Step-by-step changes to a two-helix binder for a bacterial luciferase domain-containing protein

The target is a luciferase domain-containing protein from bacteria, and the site of interest poses a mixed chemical problem. Its strands carry large aromatic residues, Trp70, Phe71 and Trp74, beside small or nonpolar ones such as Ala31 and Val33. Charge is close by: Arg27 and Arg46 are positive, while Glu35, Glu38, Asp50 and Glu72 are negative. A binder has to cover greasy surface without burying charges that lack a partner.

Target sequence: MNVTSPATSVLDEVRMWPGVSTQPTPRGSTAIVFEGHELGHVHADRGTLDLPLSDDRRAKVLAAARAKAWFENWVTQRLSNDGDAEDGIALLRESYDELRAGRDR

The binder is a minibinder of 64 residues, and the residues discussed here lie on its first two helices.

Starting binder sequence: SIERVERLARLADRVRREVIRVARTGGDPEYLSRLIDFLKYVVWLYKAARRRVLRAAGLSTDGV

Structure prediction before any mutation:
Amino acid sequence: MNVTSPATSVLDEVRMWPGVSTQPTPRGSTAIVFEGHELGHVHADRGTLDLPLSDDRRAKVLAAARAKAWFENWVTQRLSNDGDAEDGIALLRESYDELRAGRDR
Amino acid sequence: SIERVERLARLADRVRREVIRVARTGGDPEYLSRLIDFLKYVVWLYKAARRRVLRAAGLSTDGV
């Protein structure tokens, strides 16, 4: 039986999104990048997803308990199970869609 | 772009200040460790952005 980690599930999904790539960082995390803009990064060893949000979106995400506060406009989310992976993908998708909408203006 | 380089430099400086504050006040070692990792990540982003700017201007990126 093969068990895909939640972190791997997140990375496998976002790699399929047009314009998204992933790349390793010096501290063992994996950055998720859309056209030079960072959507977030995953720490597979700790099972966390960290991502920057606009102030408004951050407030909504924190109020809904979708992630926990991190430094400044960043949030952090544990990736402990498949449900967490789905939640993390949703957060990243919203960021991705927001960047694409801004570029279409 | 130069604007991105400036934004990343400012972010790196803010994270660095927080690292120093936490270290000086004897803050949570786990939080400090995560801040240091984050600082290194932001510095990595800054260097990549700076390389793009320098390359576009025809300047050396060696040793930066």

All structures and outcomes here are computed, and no experiment has tested them. At the outset the model finds no settled position for the binder on the target, so early contacts can't always be described. Each step makes one edit to the current lead, the best design so far, and is compared with it.

Step 1. The edit is E6R, on helix 1, which swaps a negative side chain for a longer positive one. It is predicted to be neutral, and the starting design stays the current lead. Neither version is placed reliably on the target, so no contact of residue 6 can be compared. The result says only that reversing this charge makes no clear predicted difference.

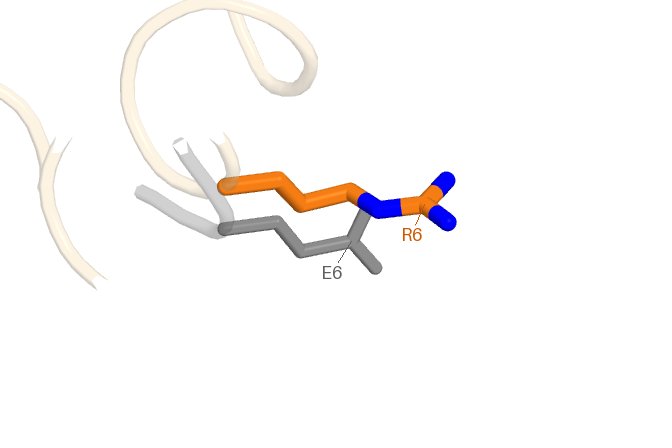
Close-up of E6R, with the old side chain in gray and the new one in orange; target residues are blue in these views, but none is close enough to be drawn here. Throughout, dashed lines are the polar contacts of just the one model drawn; the text follows the consensus of the predictions, so the two can differ.

Step 2. F38D replaces a large aromatic side chain in the middle of helix 2 with a small, negatively charged one. The edit is predicted to impair binding, so the starting design remains the lead. The binder still has no dependable placement before or after the change, and the lost contacts can't be listed. A plausible reading is that this position prefers a nonpolar side chain to a charged one.

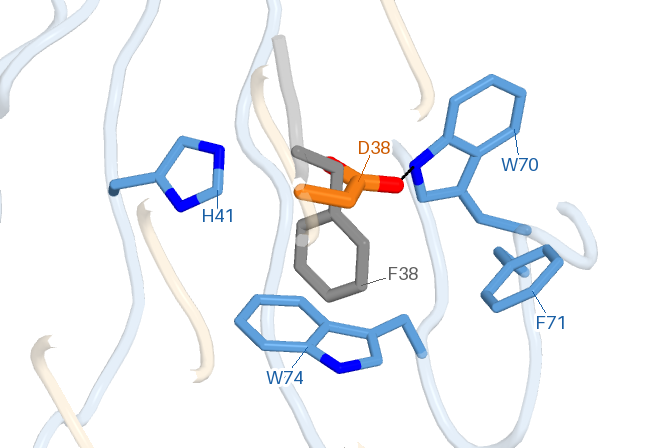
Close-up of F38D, drawn with the target's His41, Trp70, Phe71 and Trp74.

Step 3. Two residues further along helix 2, K40F exchanges a positive, flexible lysine for an aromatic phenylalanine. This is a better predicted binder and becomes the current lead. Lys40 had no contact that could be assigned with confidence; Phe40 now rests against the target's Arg27. The likely benefit is that an uncharged, nonpolar side chain can lie along the arginine, where lysine would bring a second positive charge.

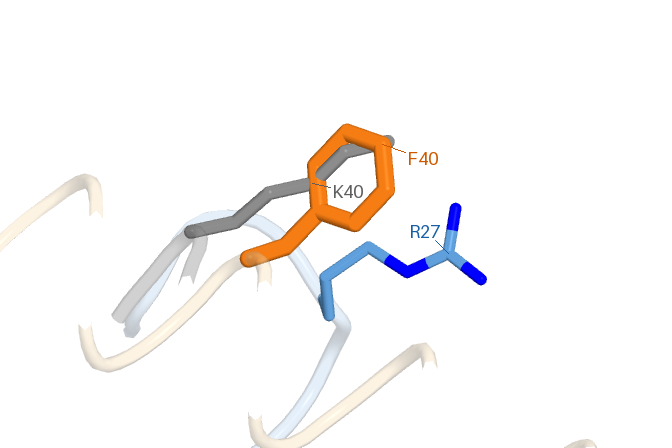
Close-up of K40F, drawn with the target's Arg27.

Step 4. D37W puts a bulky, neutral tryptophan in place of a small, negative aspartate on helix 2. It is predicted to be deleterious, and the lead with Phe40 is kept. In that lead, Asp37 forms salt bridges with the target's Arg27 and Arg46 and also touches His43. With Trp37 the model no longer settles on a placement. Losing the negative charge that answers two arginines probably accounts for at least part of the drop.

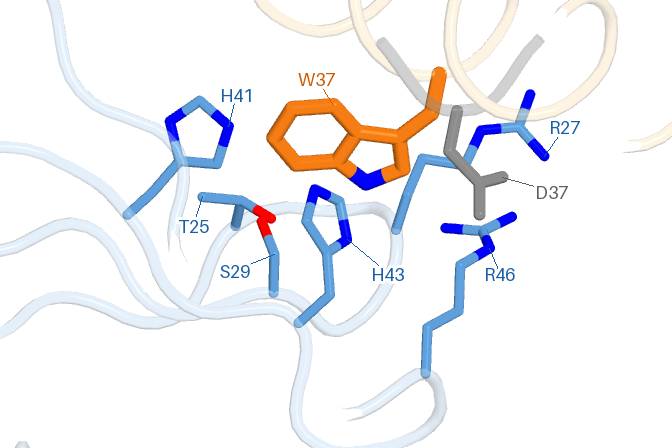
Close-up of D37W, drawn with the target's Thr25, Arg27, Ser29, His41, His43 and Arg46.

Step 5. F40M returns to position 40 and tries a flexible, nonpolar methionine instead of the aromatic ring. The swap is predicted to be neutral, so Phe40 stays in the lead. Both side chains lie against the target's Arg27, and in the methionine version the binder's Leu11 also reaches Trp74. Since the main contact survives, it seems that a sizeable nonpolar side chain is enough here and that an aromatic ring is not essential.

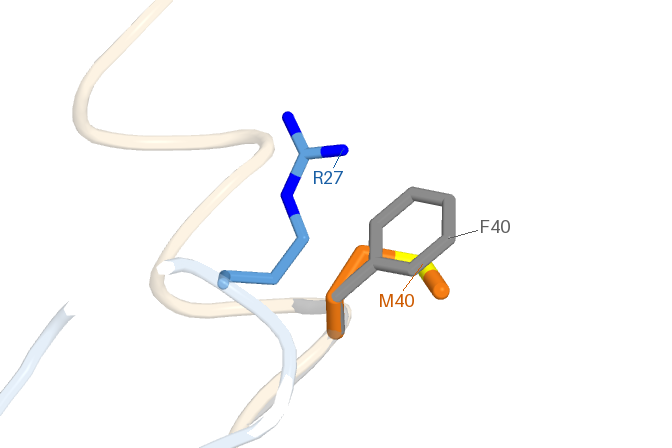
Close-up of F40M, drawn with the target's Arg27.

Step 6. E30P places a proline near the start of helix 2, where the lead has a glutamate. The edit is expected to hurt binding badly, and the lead is unchanged. Glu30 makes only a marginal contact with the target's Arg78, which looks too little to explain so large a predicted loss. Proline restricts the backbone and can't supply the usual backbone hydrogen bond within a helix, so damage to the binder's own fold is the likelier cause.

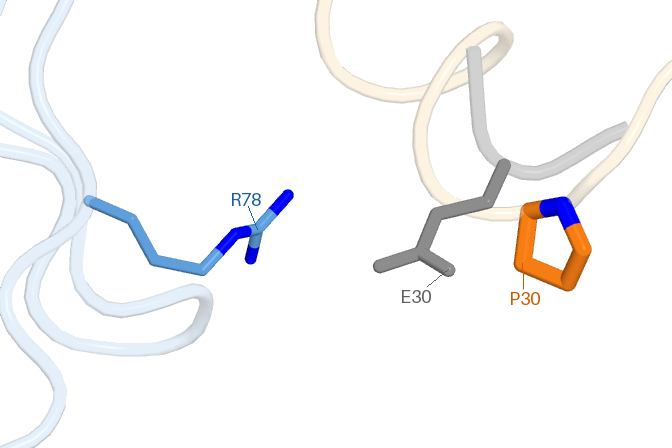
Close-up of E30P, with the variant laid onto the earlier design's pose and the target's Arg78 drawn.

Step 7. A48F, toward the far end of helix 2, enlarges a tiny alanine into a phenylalanine. It is predicted to improve binding, and the new lead carries both Phe40 and Phe48. Ala48 had no lasting contact with the target, whereas Phe48 covers Val33 and Gly36. The binder's Arg52 also comes to rest on Gly36, while Leu11 gives up a contact with Glu72. The added nonpolar surface against Val33 is a reasonable source of the gain.

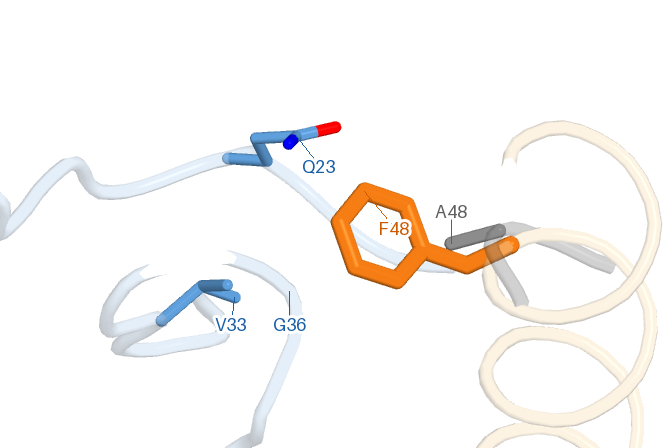
Close-up of A48F, with the old binder laid onto the new pose and the target's Gln23, Val33 and Gly36 drawn.

Step 8. R50L, two residues later on the same helix, trades a positive arginine for a nonpolar leucine. A predicted gain follows, and Leu50 joins Phe40 and Phe48 in the current lead. Neither Arg50 nor Leu50 holds a consistent contact with the target, so the interface offers no explanation. The effect may be indirect, perhaps through the binder's own charge or packing, but the model's contacts don't settle the matter.

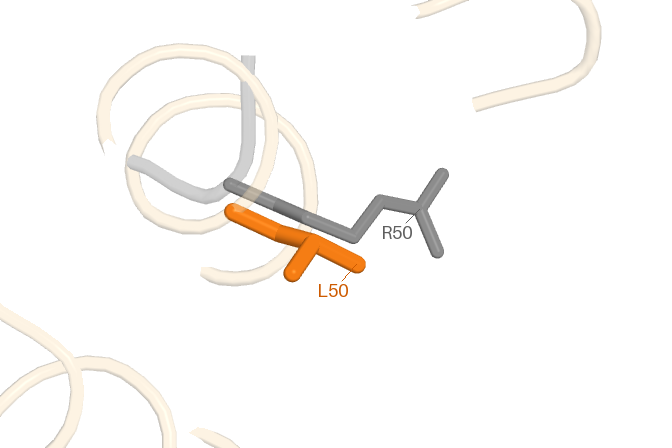
Close-up of R50L, where no target residue is close enough to be drawn.

Step 9. F48Y adds a single hydroxyl group to the phenylalanine introduced at position 48. Binding is predicted to be essentially unchanged, and Phe48 is retained. Tyr48 covers the same two target residues, Val33 and Gly36. The shared aromatic ring appears to do the work, with the extra polar group neither rewarded nor penalized to any clear degree.

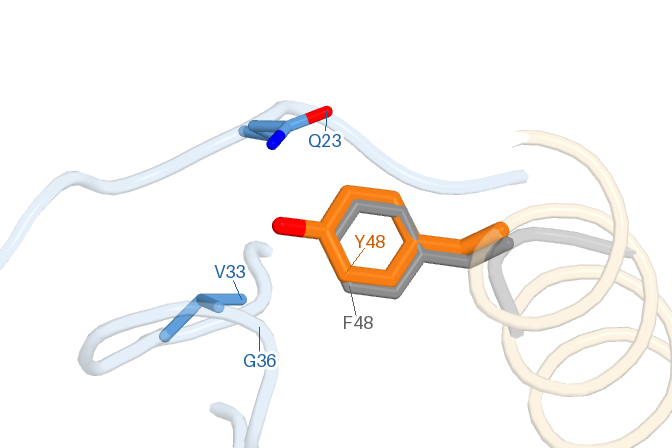
Close-up of F48Y, drawn with the target's Gln23, Val33 and Gly36.

Step 10. I36Y replaces a branched, nonpolar isoleucine on helix 2 with a larger tyrosine. The result is a poorer predicted binder, and the lead keeps Ile36. Ile36 makes only a glancing contact with the target's Arg27, and Tyr36 covers that arginine more fully. Yet the neighboring Asp37 loses its contact with His43. One possible reading is that the bulkier side chain disturbs its surroundings, so that a new contact doesn't repay its cost.

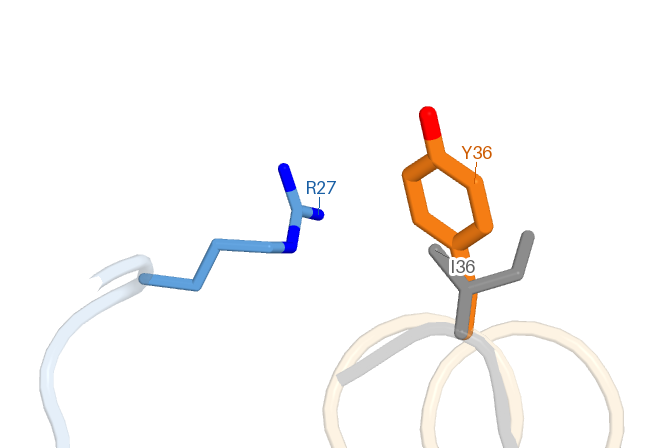
Close-up of I36Y, drawn with the target's Arg27.

Step 11. L11N turns to helix 1 and replaces a nonpolar leucine with a polar asparagine of similar size. It is predicted to be strongly deleterious, and Leu11 stays. In the lead, Leu11 sits against the target's Phe71. Asn11 loses that contact and only grazes Glu72, Asn73 and Trp74. A polar amide is a poor substitute for a nonpolar side chain beside an aromatic ring, which probably contributes to the large predicted loss.

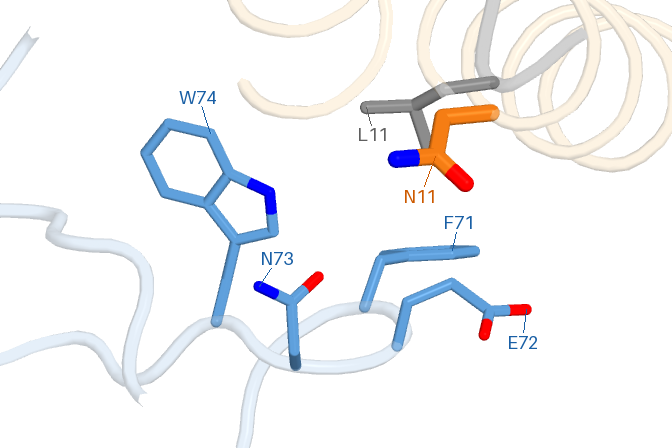
Close-up of L11N, drawn with the target's Phe71, Glu72, Asn73 and Trp74.

Step 12. R4F, near the beginning of helix 1, changes a long, positive arginine into an aromatic phenylalanine. This edit is predicted to be neutral, so the lead keeps Arg4. The arginine side chain hydrogen-bonds to the backbone of the target's Gly36; Phe4 finds no stable contact, and the binder's Leu45 loses its contact with Trp74. Those losses would suggest harm, but none is clearly predicted, and the contacts leave that unexplained.

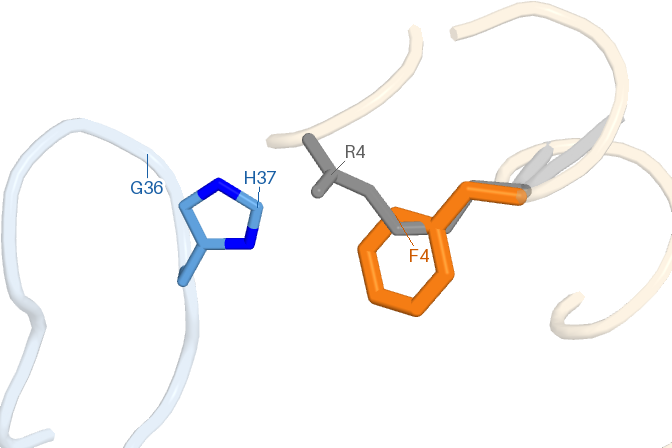
Close-up of R4F, drawn with the target's Gly36 and His37.

Step 13. L45Q substitutes a polar glutamine for a nonpolar leucine on helix 2. A large predicted loss results, and Leu45 remains in the lead. Leu45 lies against the target's Glu38 and Trp74, while Gln45 keeps only a faint contact with Glu38. Elsewhere, Arg14 leaves Phe71, and Tyr41 and Trp44 both leave Ala31. Leu11 gains Glu72 and Trp74, and Leu35 gains Phe71, but these don't compensate. Replacing nonpolar surface beside Trp74 with a polar group is the likely root of the problem.

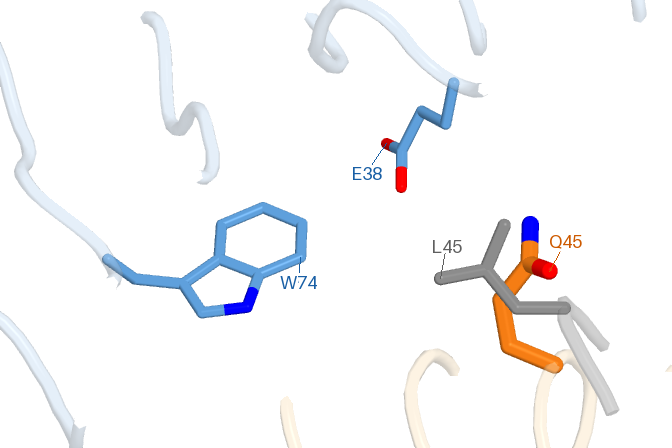
Close-up of L45Q, drawn with the target's Glu38 and Trp74.

Step 14. F48M tests a flexible, nonpolar methionine in place of the aromatic ring at position 48. It is predicted to impair binding, and Phe48 is kept. Met48 still touches the target's Val33 but no longer Gly36. Contacts also disappear elsewhere: Asp37 with His43, Phe38 with His41, and Tyr41 with Ala31. Nonpolar character alone seems insufficient here, and the broad, flat ring shared by phenylalanine and tyrosine appears to suit this patch better.

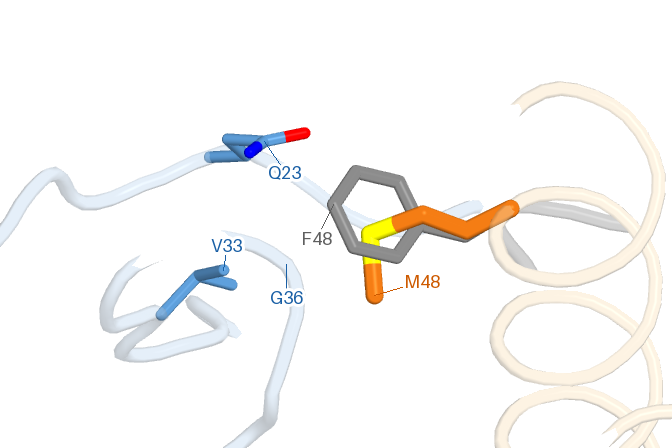
Close-up of F48M, drawn with the target's Gln23, Val33 and Gly36.

Step 15. F48E puts a negatively charged glutamate at the same position. The change is expected to hurt binding, so the lead again keeps Phe48. Glu48 has no enduring contact with the target, losing both Val33 and Gly36. Asp37 also loses His43, and Leu45 loses Trp74. A charged side chain gains little from lying beside nonpolar Val33, which is probably why it can't replace the ring.

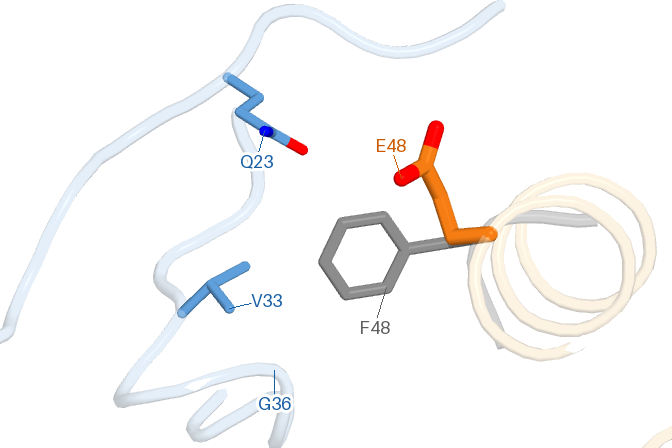
Close-up of F48E, drawn with the target's Gln23, Val33 and Gly36.

Step 16. L35I swaps leucine on helix 2 for isoleucine, which has the same atoms in a different branching pattern. The two are predicted to bind about equally well, and Leu35 is retained. Leu35 lies against the target's Trp70; Ile35 does the same and also reaches Phe71. Because size and nonpolar character are preserved, a similar result is unsurprising, and the additional contact brings no clear predicted benefit.

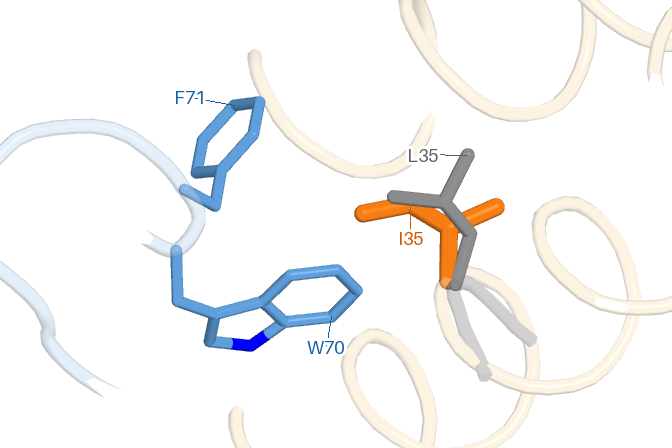
Close-up of L35I, drawn with the target's Trp70 and Phe71.

The best design overall is therefore the lead from step 8, which combines K40F, A48F and R50L. It is predicted to be a far better binder than the starting design, and the model now places it on the target with confidence.

Final binder sequence: SIERVERLARLADRVRREVIRVARTGGDPEYLSRLIDFLFYVVWLYKFALRRVLRAAGLSTDGV

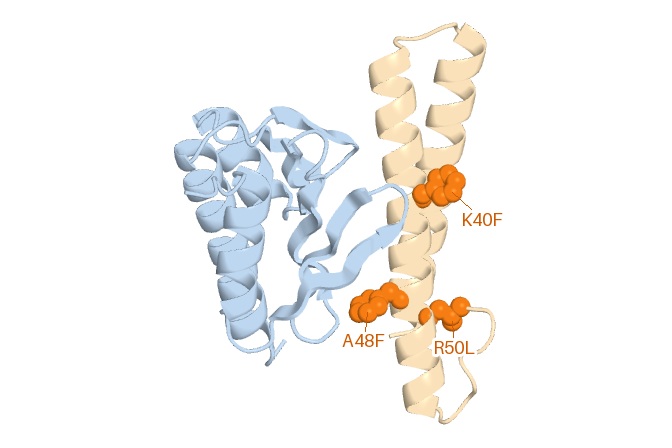
The whole final complex, with the target in pale blue, the binder in pale orange, and the side chains that differ from the start shown as orange spheres.

What does this target want from a binder? The predictions favor nonpolar side chains facing its aromatic surface. Leu11 against Phe71 and Leu45 against Trp74 look most demanding, since a polar replacement at either is predicted to be very costly. Position 35, beside Trp70, accepts leucine or isoleucine. Phe38 touches His41, Trp70, Phe71 and Trp74 in the final model, which fits the predicted loss with aspartate, although that edit was tried before the placement was settled.

Around the target's arginines, the predictions favor keeping Asp37, whose negative charge pairs with Arg27 and Arg46. Position 40, against Arg27, suits phenylalanine or methionine better than lysine. Position 48, over Val33 and Gly36, favors an aromatic ring: phenylalanine and tyrosine are predicted to do equally well, while methionine and glutamate do worse.

The final model also shows contacts that no edit has probed. Tyr41 hydrogen-bonds to Glu38, Trp44 covers Gln23, Thr25, Pro26 and Ala31, and Arg34 forms a salt bridge with Asp50, though it also lies near the like-charged Arg46. These are sensible to preserve, but their importance remains untested even by prediction.

The predictions advise against proline at position 30, polar groups at positions 11 and 45, and tyrosine at position 36, where a fuller contact with Arg27 does not bring a better result. Positions 4 and 6 tolerate the single changes tried. Leucine is favored over arginine at position 50 for reasons the interface doesn't reveal, a reminder that a useful edit need not touch the target.